Client: The target is a START-like domain-containing protein from Flavobacteriales, and the binder is a nanobody. Where do they meet?

Target sequence: MAEKQKFHIEYLLKASPEMLYQYVSTPSGLAEWFADSVQSKGNLFTFTWAGSEEKATLIARRRDSLVRFRWEADENDKYFFEIKVEQDELTGDVSLVVTDFAYPEETSDARQLWDNSVTNLRKVIGA

Starting nanobody: QVQLVESGGGLVQPGGSLRLSCAASGSSISRHIVGWYRQAPGEQRESVASMGPDGGTEYADSVKGRFTISRDNAKNTVALQMNSLKPEDTAVYYCHALLKLMRGVLDYWGQGTQVTVSS

Consultant: The site includes a helical stretch from Ser108 to Ser117, strand residues such as Trp49, Glu54 and Trp71, and loop residues such as Phe34, Asp74, Glu105 and Glu106. Numbering runs sequentially along each chain, without an antibody scheme. All structures and binding outcomes here are computed, not measured.

Client: Take glutamine in place of the binder's Arg31, in CDR1, with phenylalanine in place of Leu106, in CDR3.

Consultant: Arg31 forms salt bridges with target Glu106 and Asp109, while Leu106 rests against Asp109, Gln112 and Leu113. Predicted affinity falls, so the starting design remains the reference, the best so far. The variant has no reliable pose, and neither substitution can be blamed alone.

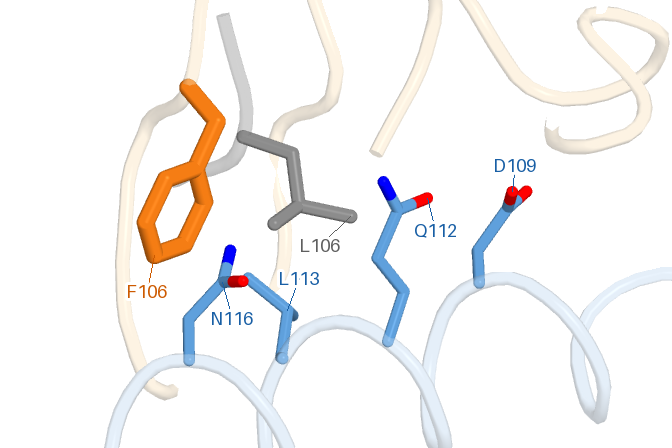
Phenylalanine (orange) in place of Leu106 (gray), with target Asp109, Gln112 and Leu113 (blue). Dashes in these pictures mark polar contacts in a single prediction; the description keeps to bonds found in a majority of the models.

Client: What about tyrosine in place of Gly104?

Consultant: This CDR3 glycine only grazes target Trp49 and Leu113. The variant is a poorer predicted binder. Its placement is uncertain, but the loop may need glycine's flexibility or lack room for a ring.

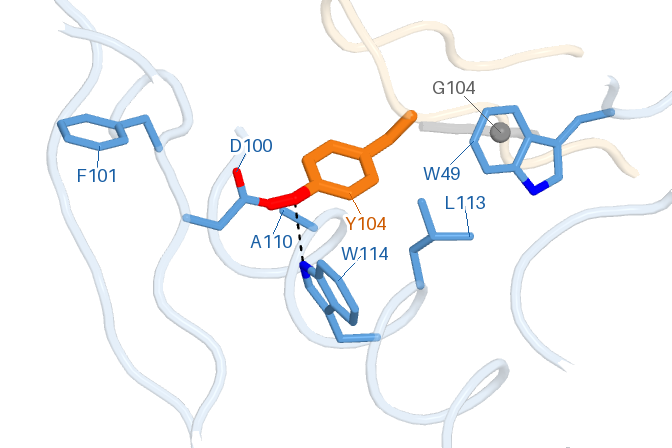
Tyrosine in place of Gly104, with target Trp49, Leu113 and Trp114.

Client: And arginine in place of Met102?

Consultant: Met102, in CDR3, lies against target Trp71 and Ala73. Predicted affinity rises, making this the reference. Arginine keeps the Trp71 contact and adds salt bridges to target Glu54 and Asp74. These probably outweigh the nearby positive charge of target Lys4 and a lost contact between binder Leu101 and target Glu106.

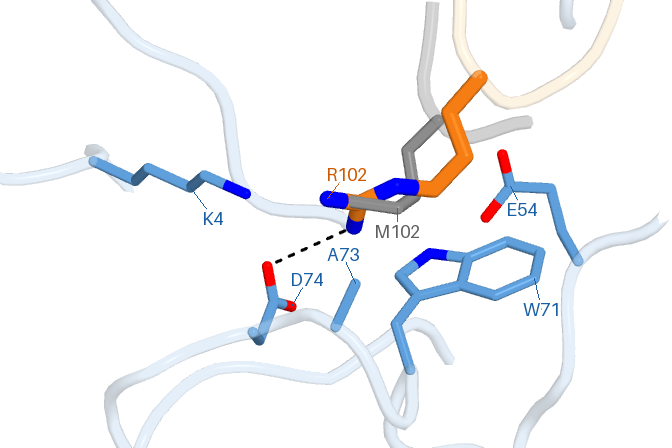
Arginine in place of Met102, with target Lys4, Glu54, Trp71 and Asp74.

Client: How does tyrosine in place of Arg31 fare?

Consultant: In this reference, Arg31 pairs with target Glu106. The substitution is expected to reduce affinity. No dependable pose emerges, though losing the positive charge beside an acidic loop is a plausible cause.

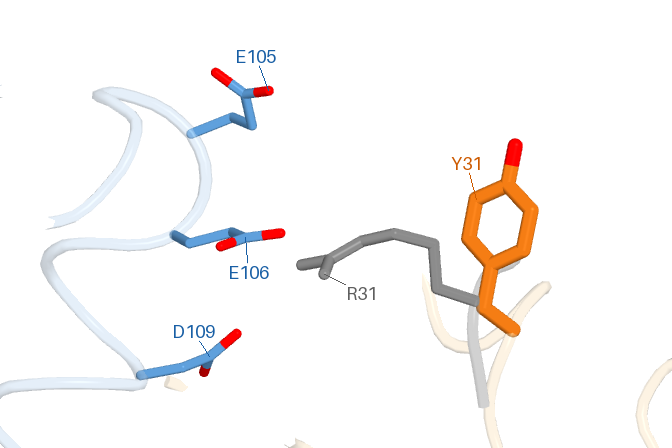
Tyrosine in place of Arg31, with target Glu105, Glu106 and Asp109.

Client: Glycine in place of Ser27?

Consultant: Ser27, in CDR1, has no lasting contact with the target. Predicted affinity is essentially unchanged, and the reference keeps serine. Glycine finds no partner either, which may explain the indifference.

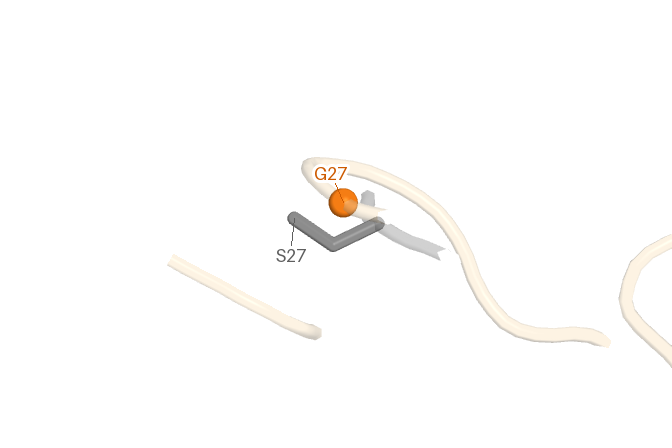
Glycine in place of Ser27, with no target residue near enough to draw.

Client: What does lysine in place of Arg103 do?

Consultant: Arg103, in CDR3, nestles among target Phe34, Trp49, Trp71, Leu113 and Trp114, and hydrogen-bonds to the Ala110 backbone. The predicted loss is large, and the variant cannot be placed reliably. Lysine keeps the charge, so the pocket probably favors arginine's flat guanidinium group, which can stack on rings while donating hydrogen bonds.

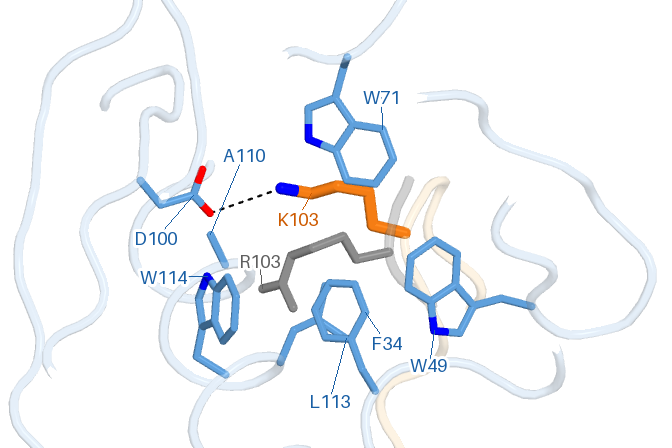
Lysine in place of Arg103, with target Phe34, Trp49, Trp71 and Trp114.

Client: And tyrosine in place of Leu106?

Consultant: Leu106 sits on the target helix at Asp109, Gln112 and Leu113. Predicted affinity falls sharply, with no trustworthy pose. An aromatic ring may be too bulky here, which would also fit the earlier variant containing phenylalanine.

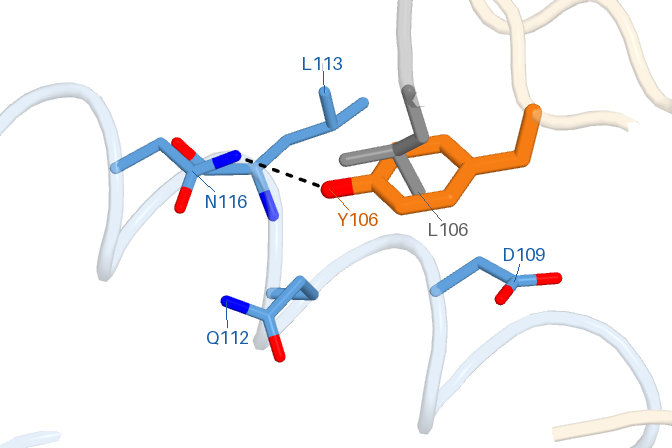
Tyrosine in place of Leu106, with target Asp109, Gln112 and Leu113.

Client: Suppose we have arginine in place of Leu98 and isoleucine in place of Leu99.

Consultant: Both are in CDR3, where Leu98 has no stable target contact and Leu99 touches target Asp109. The pair is predicted to strengthen binding, and both enter the reference. Arg98 also lacks a steady partner, while Ile99 reaches target Glu106 as well as Asp109. Binder Gly26 and His32 gain hydrogen bonds to target Ser108 and Asp109 respectively, and binder Leu101 regains Glu106. The nanobody may sit more snugly, though this variant cannot separate the two substitutions.

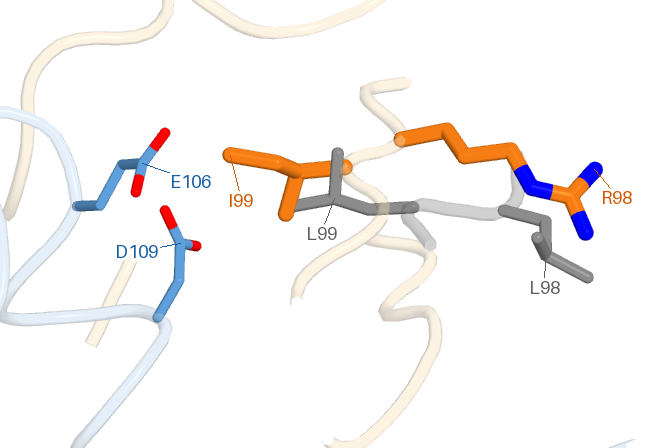
Isoleucine in place of Leu99 and arginine in place of Leu98, with target Glu106 and Asp109.

Client: What about isoleucine in place of Ser27?

Consultant: Ser27 now hydrogen-bonds to the backbone of target Glu105. The variant is a better predicted binder and becomes the reference. Isoleucine gives up that bond and only brushes target Ser108 and Asp109, so the contacts do not explain the gain.

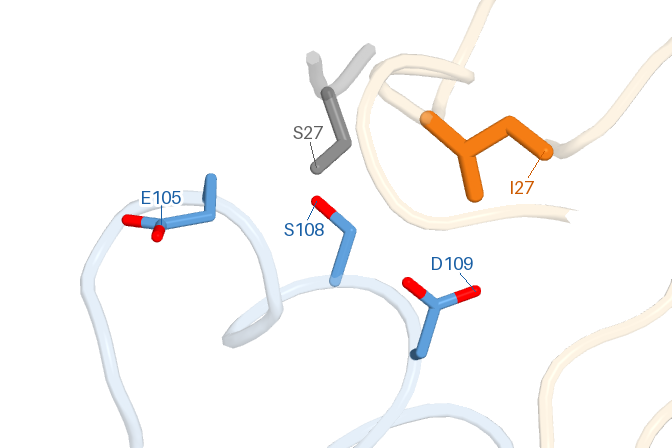
Isoleucine in place of Ser27, with target Glu105, Ser108 and Asp109.

Client: Glutamate in place of Arg31, together with valine in place of the binder's Tyr108?

Consultant: Arg31 now makes salt bridges with target Glu105 and Glu106, and Tyr108, in CDR3, hydrogen-bonds to target Asp109. This is expected to reduce affinity greatly, and the pose is unresolved. The acidic loop would probably repel glutamate, and valine lacks tyrosine's hydroxyl, but their separate effects are unknown.

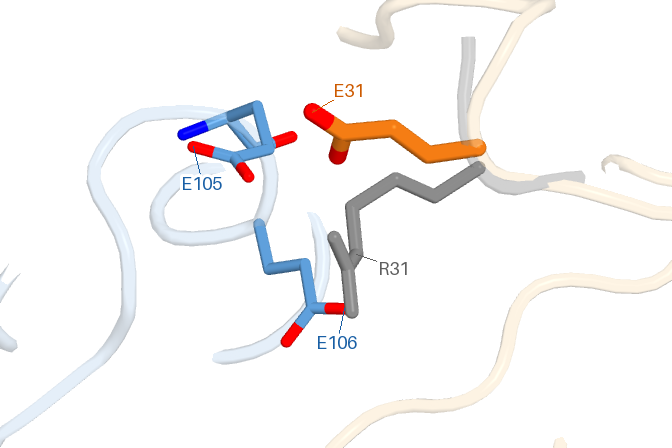
Glutamate in place of Arg31, overlaid on the reference pose, with target Glu105 and Glu106.

Client: How about tyrosine in place of Leu101?

Consultant: Leu101, in CDR3, leans on target Glu106, Asp109 and Leu113. The result is a much poorer predicted binder. Tyrosine keeps those contacts and adds a hydrogen bond to Asp109, but binder Gly26 loses target Ser108, and Arg31 loses target Glu105. The larger ring may nudge CDR1 out of position.

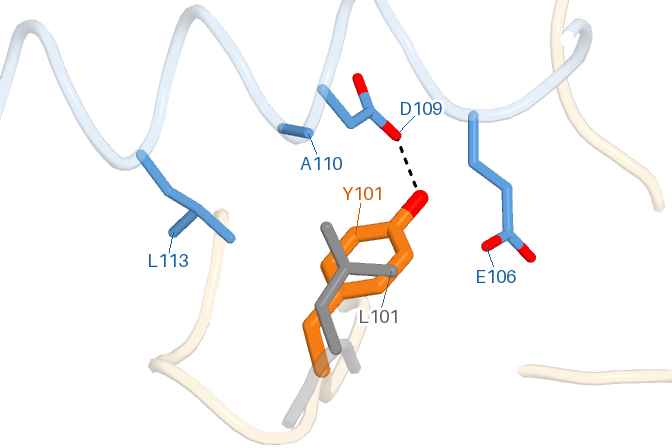
Tyrosine in place of Leu101, with target Glu106, Asp109 and Leu113.

Client: And leucine back in place of Ile99?

Consultant: Ile99 touches target Glu106 and Asp109. Predicted affinity falls steeply. Leucine reaches only Asp109, binder Gly26 loses its hydrogen bond, and Arg31 fits less closely against the acidic loop. Since Arg98 stays, isoleucine itself matters here, perhaps because it branches nearer the backbone.

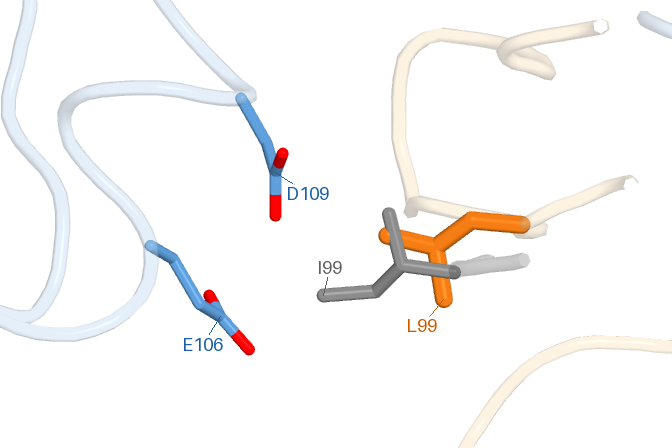
Leucine in place of Ile99, with target Glu106 and Asp109.

Client: What happens with proline in place of Arg102?

Consultant: Arg102 pairs with target Glu54 and Asp74 and lies against Trp71. There is a large predicted loss. Proline retains only Trp71, so the missing salt bridges are a likely cause, possibly along with a constrained backbone.

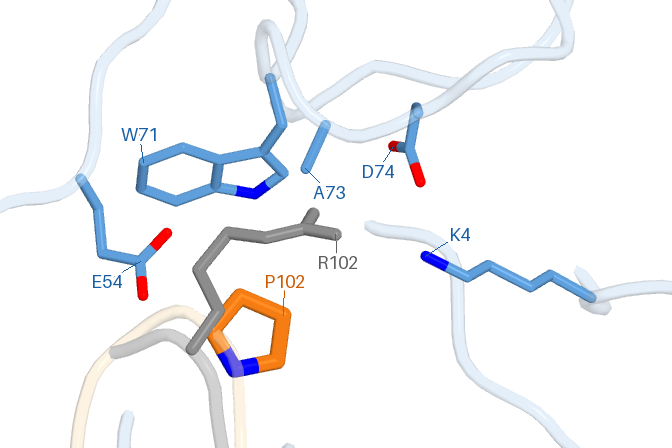
Proline in place of Arg102, with target Glu54, Trp71 and Asp74.

Client: Consider phenylalanine in place of Arg102 with arginine in place of Gly104.

Consultant: Arg102 holds those salt bridges, while Gly104 skims target Trp49 and Leu113. The combination is predicted to weaken binding greatly and yields no reliable pose. Lost charge pairing at 102, crowding at 104, or both could be responsible.

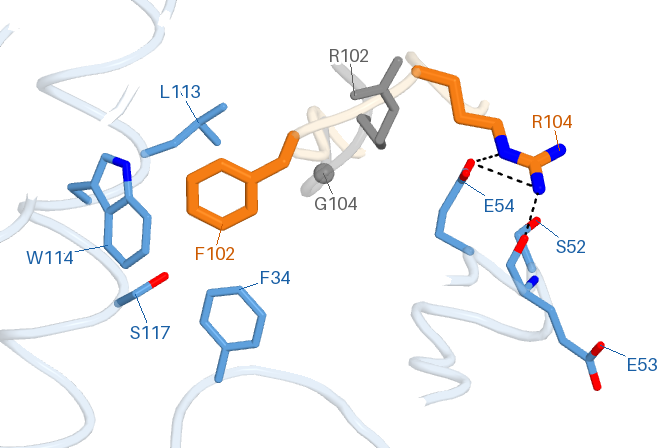
Phenylalanine in place of Arg102 and arginine in place of Gly104, with target Phe34, Glu54 and Leu113.

Client: Valine in place of Ile99?

Consultant: Against isoleucine, which spans target Glu106 and Asp109, this is a far poorer predicted binder. Valine touches only Asp109, and binder Gly26 and His32 lose their hydrogen bonds. It branches like isoleucine but is a carbon shorter, suggesting that reach matters alongside shape.

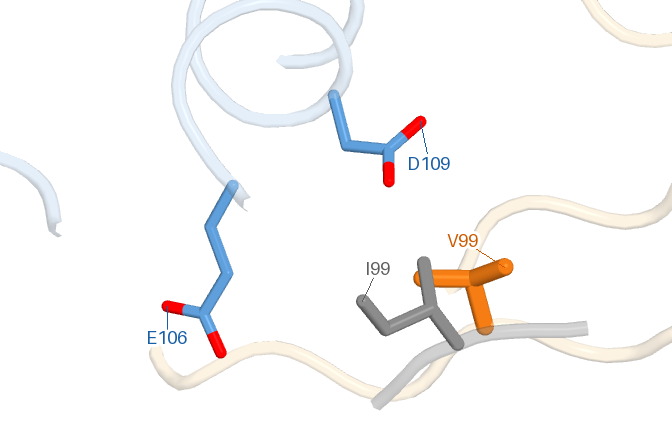
Valine in place of Ile99, with target Glu106 and Asp109.

Client: And arginine in place of Ile99?

Consultant: Isoleucine's target neighbors, Glu106 and Asp109, are both acidic. Predicted affinity falls, though less than with leucine or valine. Arginine forms salt bridges with both, and binder Lys100 and Tyr108 gain contacts, but Arg31 and Leu101 no longer press against target Glu106. Arginine may crowd them aside, costing more than its charge earns.

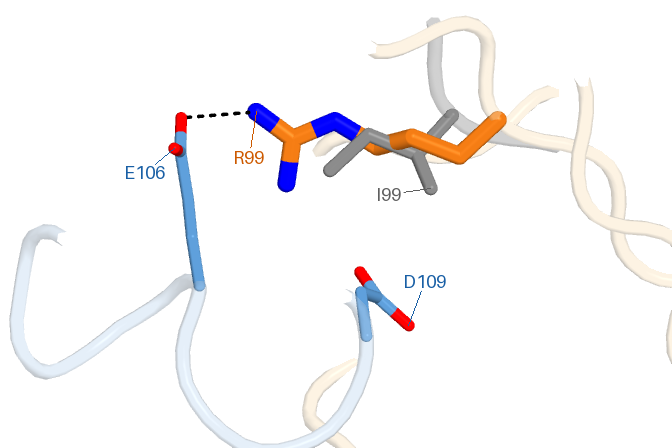
Arginine in place of Ile99, with target Glu106 and Asp109.

Client: Which design comes out best?

Consultant: The one carrying Ile27, Arg98, Ile99 and Arg102. It is a far better predicted binder than the start, with moderate confidence in its modelled interface.

Its sequence: QVQLVESGGGLVQPGGSLRLSCAASGISISRHIVGWYRQAPGEQRESVASMGPDGGTEYADSVKGRFTISRDNAKNTVALQMNSLKPEDTAVYYCHARIKLRRGVLDYWGQGTQVTVSS

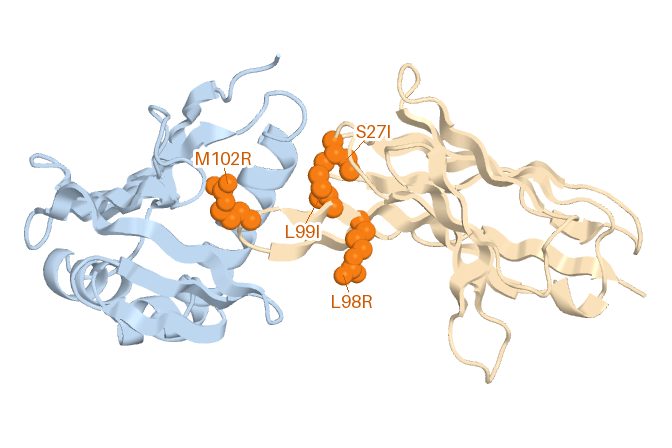
The final complex, with the target pale blue, the binder pale orange and the substituted side chains as orange spheres.

Client: So what does this target want from a binder?

Consultant: The predictions favor arginine at three binder positions: 103 in the aromatic pocket, 102 beside target Glu54 and Asp74, and 31 beside target Glu105 and Glu106. Along the target helix and the loop before it, they favor precisely sized aliphatic side chains, namely Ile99, Leu101 and Leu106, supported by hydrogen bonds from binder Gly26, His32 and Tyr108. Ile27 is favored for unclear reasons, while Arg98 is never assessed alone.

They argue against aromatic rings at 31, 101 or 106, bulk at 104, lysine at 103, proline at 102, and leucine, valine or arginine at 99. An added hydrogen bond or salt bridge can still accompany a predicted loss when other contacts suffer, so each substitution is best judged across the whole interface.